Side-chain variants of a nanobody directed at a cyanobacterial plasmid stabilization protein

The starting design was a 121-residue nanobody modelled against a plasmid stabilization system protein from Cyanophyceae.

Target sequence: MKFIVIHTEARKELDAAIAYYEAQKVGLGLDLLSEVETVILKIQQNPNLGTPHKIAGIRRYTIQRFPYIIFYTELEAVIWVIAIAHSKRKPNYWKQRNLETE

Starting nanobody: DVQLVESGGGLVQAGGSLRLSCAASGFTFSNYYMFWGRQAPGKGREWVSDISLSGSITYYASSVKGRFTISRDNAKNTLYLQMNNLKPEDTALYYCVKLTLSGDGVPYEVWGQGTQVTVSS

Predicted structure:
């Protein structure tokens, strides 16, 4: 089983989503966190769980109860979660995350 | 040009300690996820430990937890691994690894040259 690395911007996306839903109803943000954590464990056990995305090497998995998609990739040593994206965000907005800092 | 240069490996007896360093250049070090990987003789490359961008959150493989400590110094562009209570099964090439995306968004790992750690019984 490979270790899961979560991109800092993906972590920020998740934290913001948790805060938003918790403000809507007590406990709802925790439900989102629980579902994301469950999916990440499933991906760790089976990296091919998500469907292939258009960008080579990237897969996506849609969360059941919330409008969020986990974008991730299996690399040689780790599984890297690149984005935890709201389904209405611009497609592939996360594509440039590391390039704009170089 | 991206460069990852590991150092600090060597021959050590079981129970001993080593501190590995990785000097990084050619990119904004503080903006990239870094981890230590290793490759034992006849085995595949495996993840050992990683660290958040700020250095405040650390993760370890179960085989090294409690014995190894990862850290980073973003002002010095350096990644560290303190290895205590070393065991023969820790014998491996140890690599500093950068996670990155290509211009087309294709994810990949950049591995350094590695530093050899050999633990004798």
């Amino acid at each position: 089983m490979k270790f899961i690395v979560i991109h800092t911007e993906a972590r920020k996306e998740l934290d913001a989503a948790i805060a938003y839903y918790e403000a809507q109803k007590v406990g709802l943000g925790l439900d989102l966190l629980s579902e994301v954590e469950t999916v990440i464990l499933k991906i760790q056990q089976n990296p091919n769980l998500g469907t292939p995305h258009k960008i080579a090497g990237i897969r996506r998995y849609t969360i059941q109860r919330f409008p969020y998609i986990i974008f991730y990739t299996e690399l040689e040593a780790v599984i890297w979660v690149i984005a935890i994206a709201h389904s209405k965000r611009k497609p592939n907005y996360w594509k440039q995350r590391n390039l704009e800092t170089e | 040009d991206v460069q990852l240069v590991e150092s600090g490996g060597g021959l050590v007896q079981a129970g001993g300690s080593l501190r590995l360093s990785c000097a990084a250049s050619g990119f904004t070090f503080s903006n990239y996820y870094m981890f230590w990987g290793r490759q034992a003789p006849g085995k595949g490359r495996e993840w050992v430990s990683d660290i958040s961008l700020s250095g405040s959150i650390t993760y370890y493989a179960s085989s090294v937890k409690g014995r190894f400590t990862i850290s980073r110094d973003n002002a010095k562009n350096t990644l560290y691994l303190q290895m205590n209570n070393l065991k023969p099964e820790d014998t491996a090439l140890y690599y500093c690894v950068k996670l990155t995306l290509s211009g087309d968004g294709v994810p990949y790992e950049v591995w350094g040259q590695g530093t050899q750690v050999t633990v004798s019984s």

All structures and binding outcomes described here were computed, not measured. Residues are numbered sequentially along each chain, rather than by an antibody scheme.

The nanobody's CDR3 lay across a largely hydrophobic target surface comprising Val5, Ile58, Thr73, Val78, Trp80 and Ile82. CDR1 met target residues 5 to 8 and Asn98, while framework Arg45 formed a salt bridge with target Glu76. Each variant was made from the template, meaning the best design at that point.

(1) Glutamate 109 to tyrosine changed a CDR3 residue that rested against target Leu75 and the like-charged Glu76 and hydrogen-bonded to the Ala77 backbone. With this mutation introduced, predicted affinity fell sharply. No reliable pose emerged, but losing the hydrogen bond may have outweighed any relief of charge repulsion.

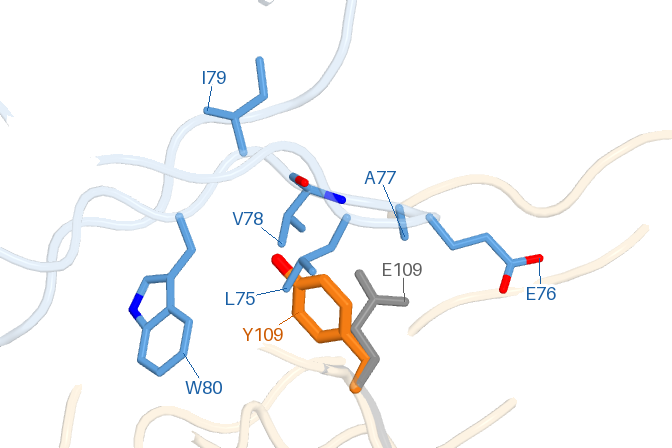
Glutamate 109 (gray) to tyrosine (orange), overlaid on the template's pose, with target residues Leu75 to Trp80 in blue. The close-ups each come from a single predicted structure, whose polar contacts are dashed; the text goes by what most predictions agree on, which may be fewer bonds.

(2) Tyrosine 32 to arginine altered a CDR1 residue that touched target Asn98 and hydrogen-bonded to its backbone. The mutation was expected to leave the complex about as stable, and the template was kept. Arginine still touched Asn98 and bonded to the backbone of target Leu99, apparently an even exchange.

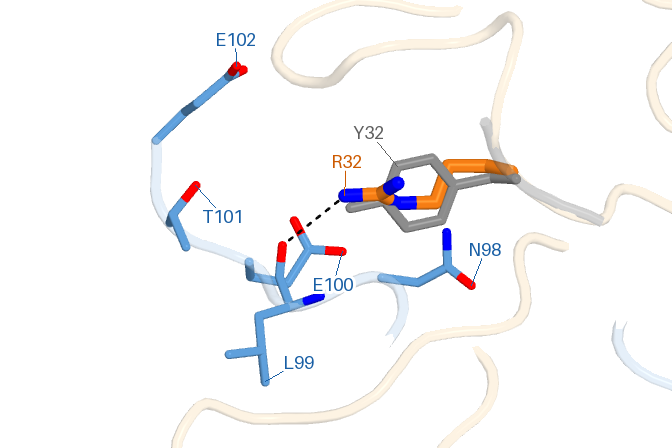
Tyrosine 32 to arginine, beside target residues Asn98 to Glu102.

(3) Glycine 105 to tryptophan added a side chain where CDR3 only grazed target Ile55, Ile58 and Lys95. Here the mutation lowered predicted binding. The variant could not be placed with confidence; the loop may need glycine's small size or flexibility.

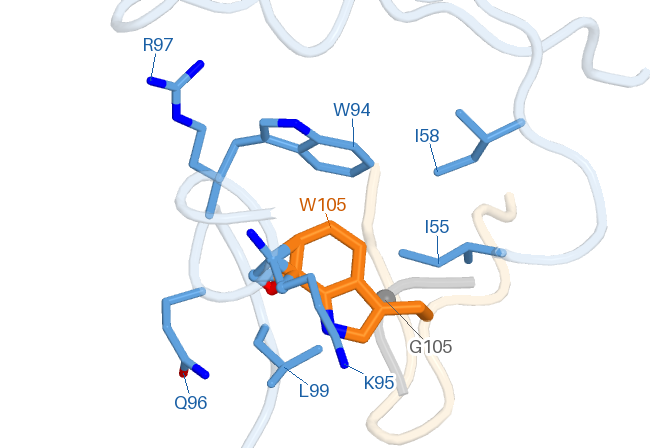
Glycine 105 to tryptophan, with target residues including Ile55, Ile58 and Lys95.

(4) Tyrosine 33 to arginine replaced a CDR1 ring that lay along target Val5 to Thr8, hydrogen-bonding to Ile6 and Thr8. When it was applied, modelled binding strengthened greatly, and the variant became the template. Arg33 lay against target Glu100, as did binder Leu53, while binder Ser52 gained a hydrogen bond to target Glu102. Binder Phe35 shifted from target Ala77 and Val78 to Val5. The positive charge probably helped draw the target's acidic tail against CDR1 and CDR2.

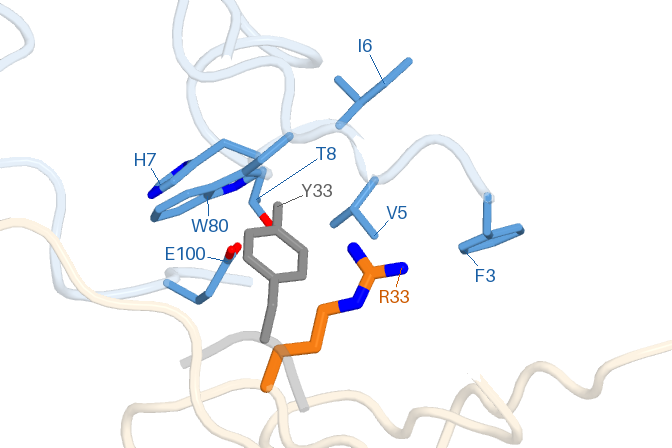
Tyrosine 33 to arginine, with target residues including Val5 to Thr8 and Glu100.

(5) Leucine 99 to lysine was evaluated at a CDR3 position seated on target Val78 and Trp80. The result was predicted to be a far looser binder than the template. It had no dependable pose, plausibly because burying a charge against nonpolar side chains is costly.

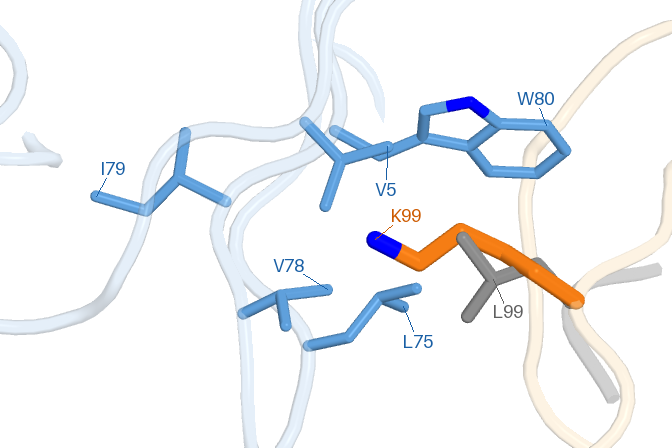
Leucine 99 to lysine, overlaid on the template's pose near target Val5, Val78 and Trp80.

(6) Tyrosine 32 to isoleucine removed a ring that now touched target Asn98 and Leu99. The predicted affinity roughly equalled that of the template, which was retained. Isoleucine kept the Asn98 contact. Elsewhere, new CDR1 contacts with target Thr101 may have offset contacts lost with target Glu100 and Glu102.

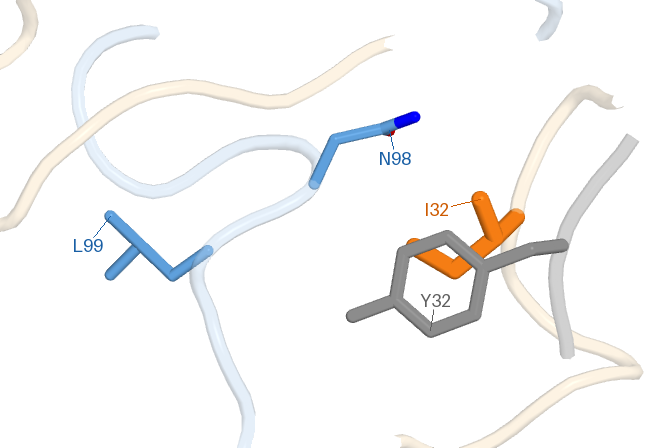
Tyrosine 32 to isoleucine, beside target Asn98 and Leu99.

(7) Leucine 101 to phenylalanine enlarged a CDR3 residue that contacted target Trp80, Ile82, Lys95 and Arg97 and bonded through its backbone to Asn98. With phenylalanine introduced, computed affinity rose, and the mutation was carried forward. The ring traded Lys95 for packing against Gln96 and Asn98 while the other contacts persisted, and binder Pro107 reached target Ile82. A broader hydrophobic side chain probably filled the space between the target's strand and loop more completely.

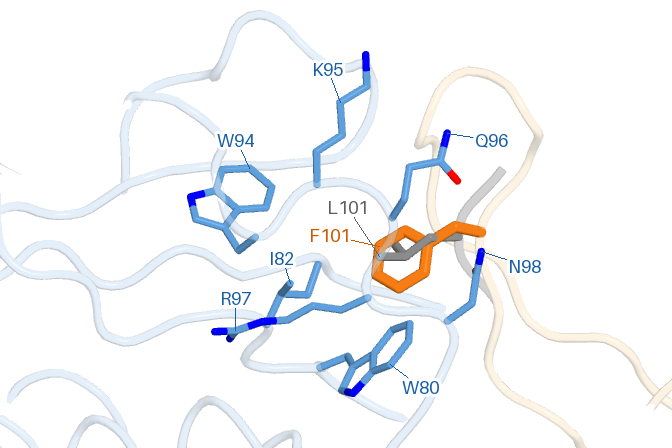
Leucine 101 to phenylalanine, among target Trp80, Ile82 and Trp94 to Asn98.

(8) Serine 52 to tyrosine changed a CDR2 residue hydrogen-bonded to target Glu102. The mutation was expected to weaken the complex. Tyrosine still touched Glu102 but lost the bond, presumably because its hydroxyl sat too far from the binder's backbone.

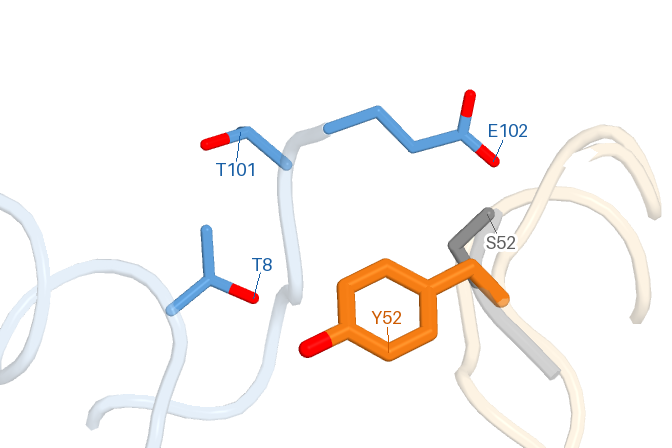
Serine 52 to tyrosine, with target Thr8, Thr101 and Glu102.

(9) Proline 107 to valine altered a CDR3 residue nestled among target Ile58, Thr73, Trp80 and Ile82. Here predicted binding dropped steeply, and no trustworthy pose was obtained. Since valine is also nonpolar, proline's shape or its restraint of the loop probably mattered.

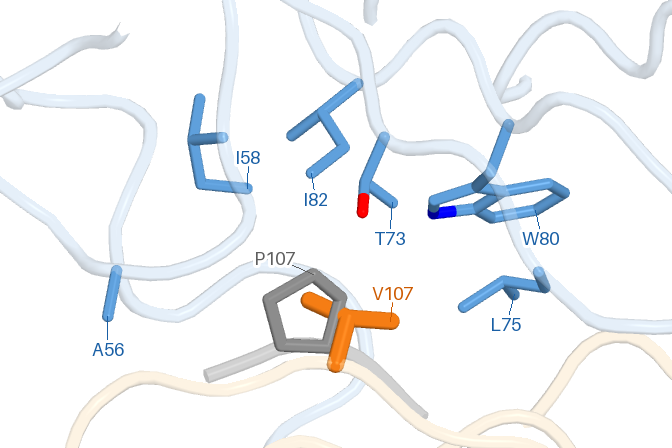
Proline 107 to valine, with target residues including Ile58, Thr73, Trp80 and Ile82.

(10) Glutamate 109 to tryptophan replaced a residue that now hydrogen-bonded to the backbone of target Glu76, Ala77 and Val78. When it was applied, the modelled association weakened greatly. The pose was uncertain, as with tyrosine, suggesting that a bulky ring cannot stand in for a carboxylate against this loop.

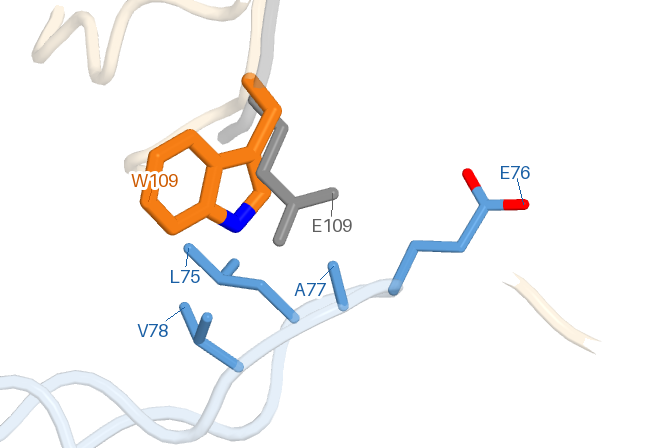
Glutamate 109 to tryptophan, overlaid on the template's pose beside target Leu75 to Val78.

(11) Glycine 55 to histidine was evaluated at a CDR2 position that only brushed target Glu102. The variant was a looser predicted binder than the template. Histidine made equally little contact, so the interface offered no explanation, although the turn may favor glycine.

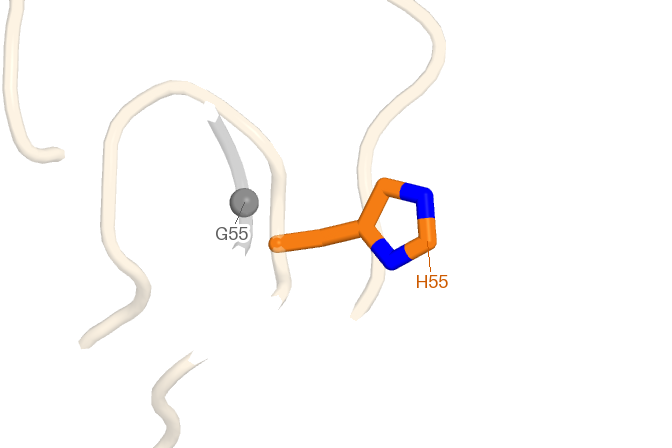
Glycine 55 to histidine, with no target residue near enough to be drawn.

(12) Valine 106 to tryptophan enlarged a CDR3 residue in marginal contact with target Ile55 and Ala56. The computed affinity trailed far behind the template's. Tryptophan settled against Ala56, but binder Pro107 lost contact with target Ile82, suggesting that the added bulk disturbed its neighbor's seating.

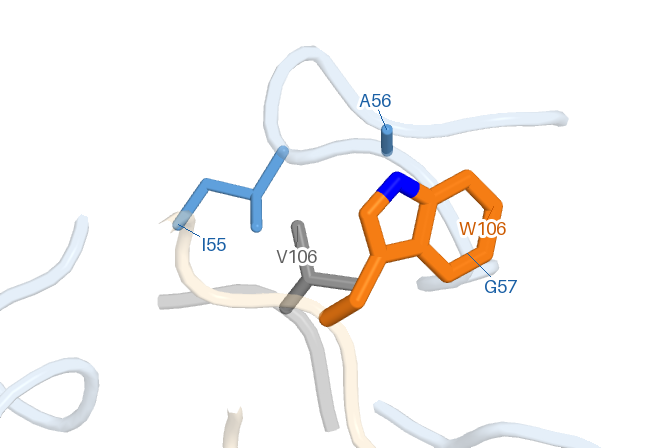
Valine 106 to tryptophan, beside target Ile55, Ala56 and Gly57.

(13) Leucine 53 to threonine changed a CDR2 residue that touched target Glu100 and Glu102, bonding to the latter through its backbone. With threonine introduced, predicted affinity rose, and this variant became the template. Its hydroxyl added a hydrogen bond to Glu102, binder Arg33 formed a salt bridge with Glu100, and the backbone of binder Ser102 bonded to target Gln96. A small polar residue seemed to suit the acidic tail better than leucine.

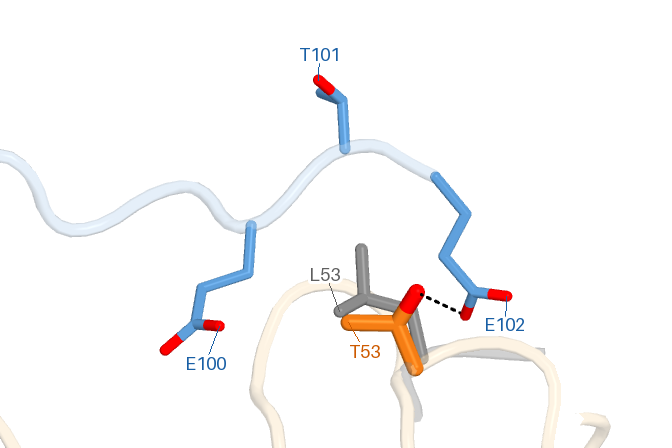
Leucine 53 to threonine, with target Glu100, Thr101 and Glu102.

(14) Leucine 99 to aspartate put an acid at the CDR3 position facing target Val78 and Trp80. It was expected to weaken the complex severely. No credible pose resulted, and together with the lysine variant this suggested that the patch tolerates neither charge.

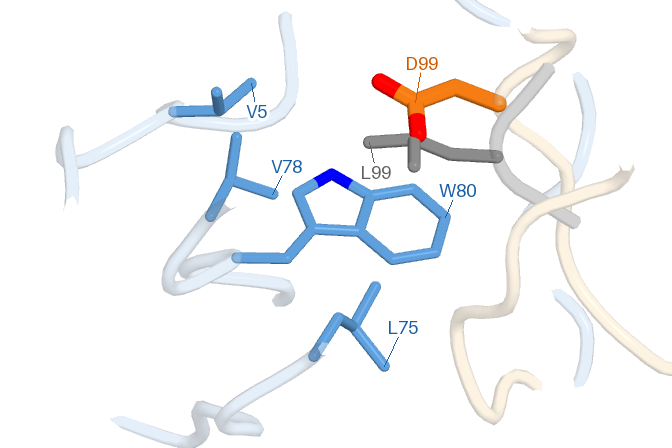
Leucine 99 to aspartate, overlaid on the template's pose near target Val5, Leu75, Val78 and Trp80.

(15) Serine 102 to alanine removed the hydroxyl from a CDR3 residue whose backbone bonded to target Gln96. Here modelled binding held about steady, and the template stayed unchanged. The bond survived, consistent with a contact that did not need the hydroxyl.

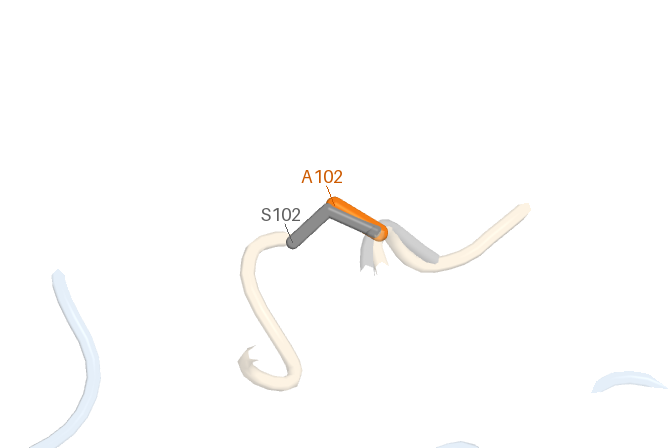
Serine 102 to alanine, with no target residue close enough to be shown.

(16) Proline 107 to valine was tried again in the newer template, where proline still contacted target Ile58, Thr73, Trp80 and Ile82. When it was applied, predicted binding again weakened greatly. The pose was once more unreliable, so the gain in CDR2 apparently could not compensate.

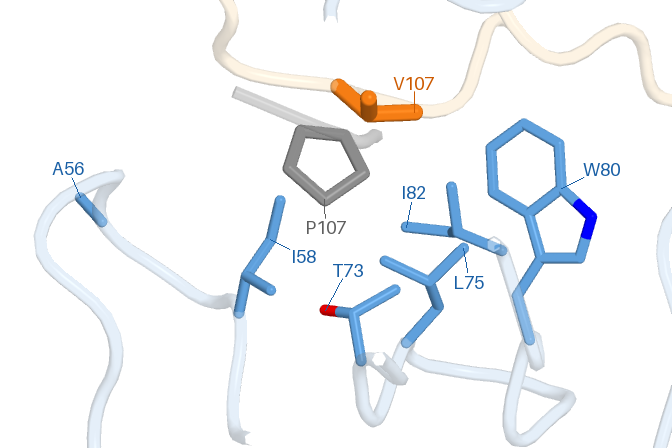
Proline 107 to valine, overlaid on the template's pose near target Ile58, Thr73, Trp80 and Ile82.

The best design was variant 13, which combined tyrosine 33 to arginine, leucine 101 to phenylalanine and leucine 53 to threonine. It had a confidently modelled interface and was predicted to bind far better than the starting design.

Final nanobody: DVQLVESGGGLVQAGGSLRLSCAASGFTFSNYRMFWGRQAPGKGREWVSDISTSGSITYYASSVKGRFTISRDNAKNTLYLQMNNLKPEDTALYYCVKLTFSGDGVPYEVWGQGTQVTVSS

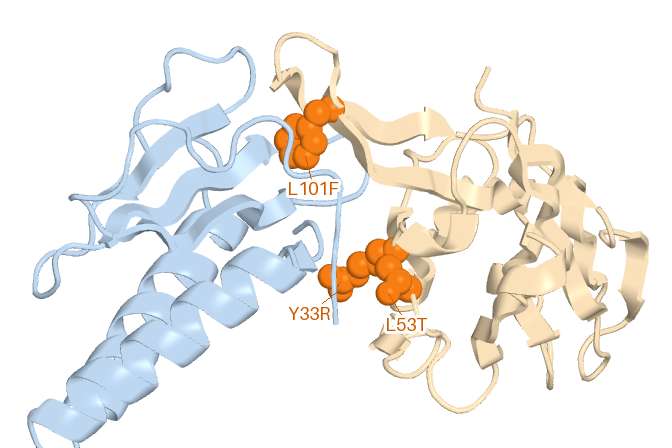
The final complex, with the target in pale blue, the binder in pale orange and the side chains that differ from the start as orange spheres.

The predictions favored a binder matched to two kinds of target surface. Over the hydrophobic patch around target Trp80, they favored leucine at binder position 99, phenylalanine at 101 and proline at 107, with binder Glu109 holding the backbone of the adjacent target loop despite the nearby negative charge. Against the acidic tail, target Glu100 and Glu102, they favored arginine at binder position 33 and small hydroxyl side chains at 52 and 53. Binder positions 32 and 102 tolerated the substitutions tried. The changes to avoid, on these predictions, were a charge at 99, valine at 107, and bulky rings at 52, 55, 105, 106 or 109.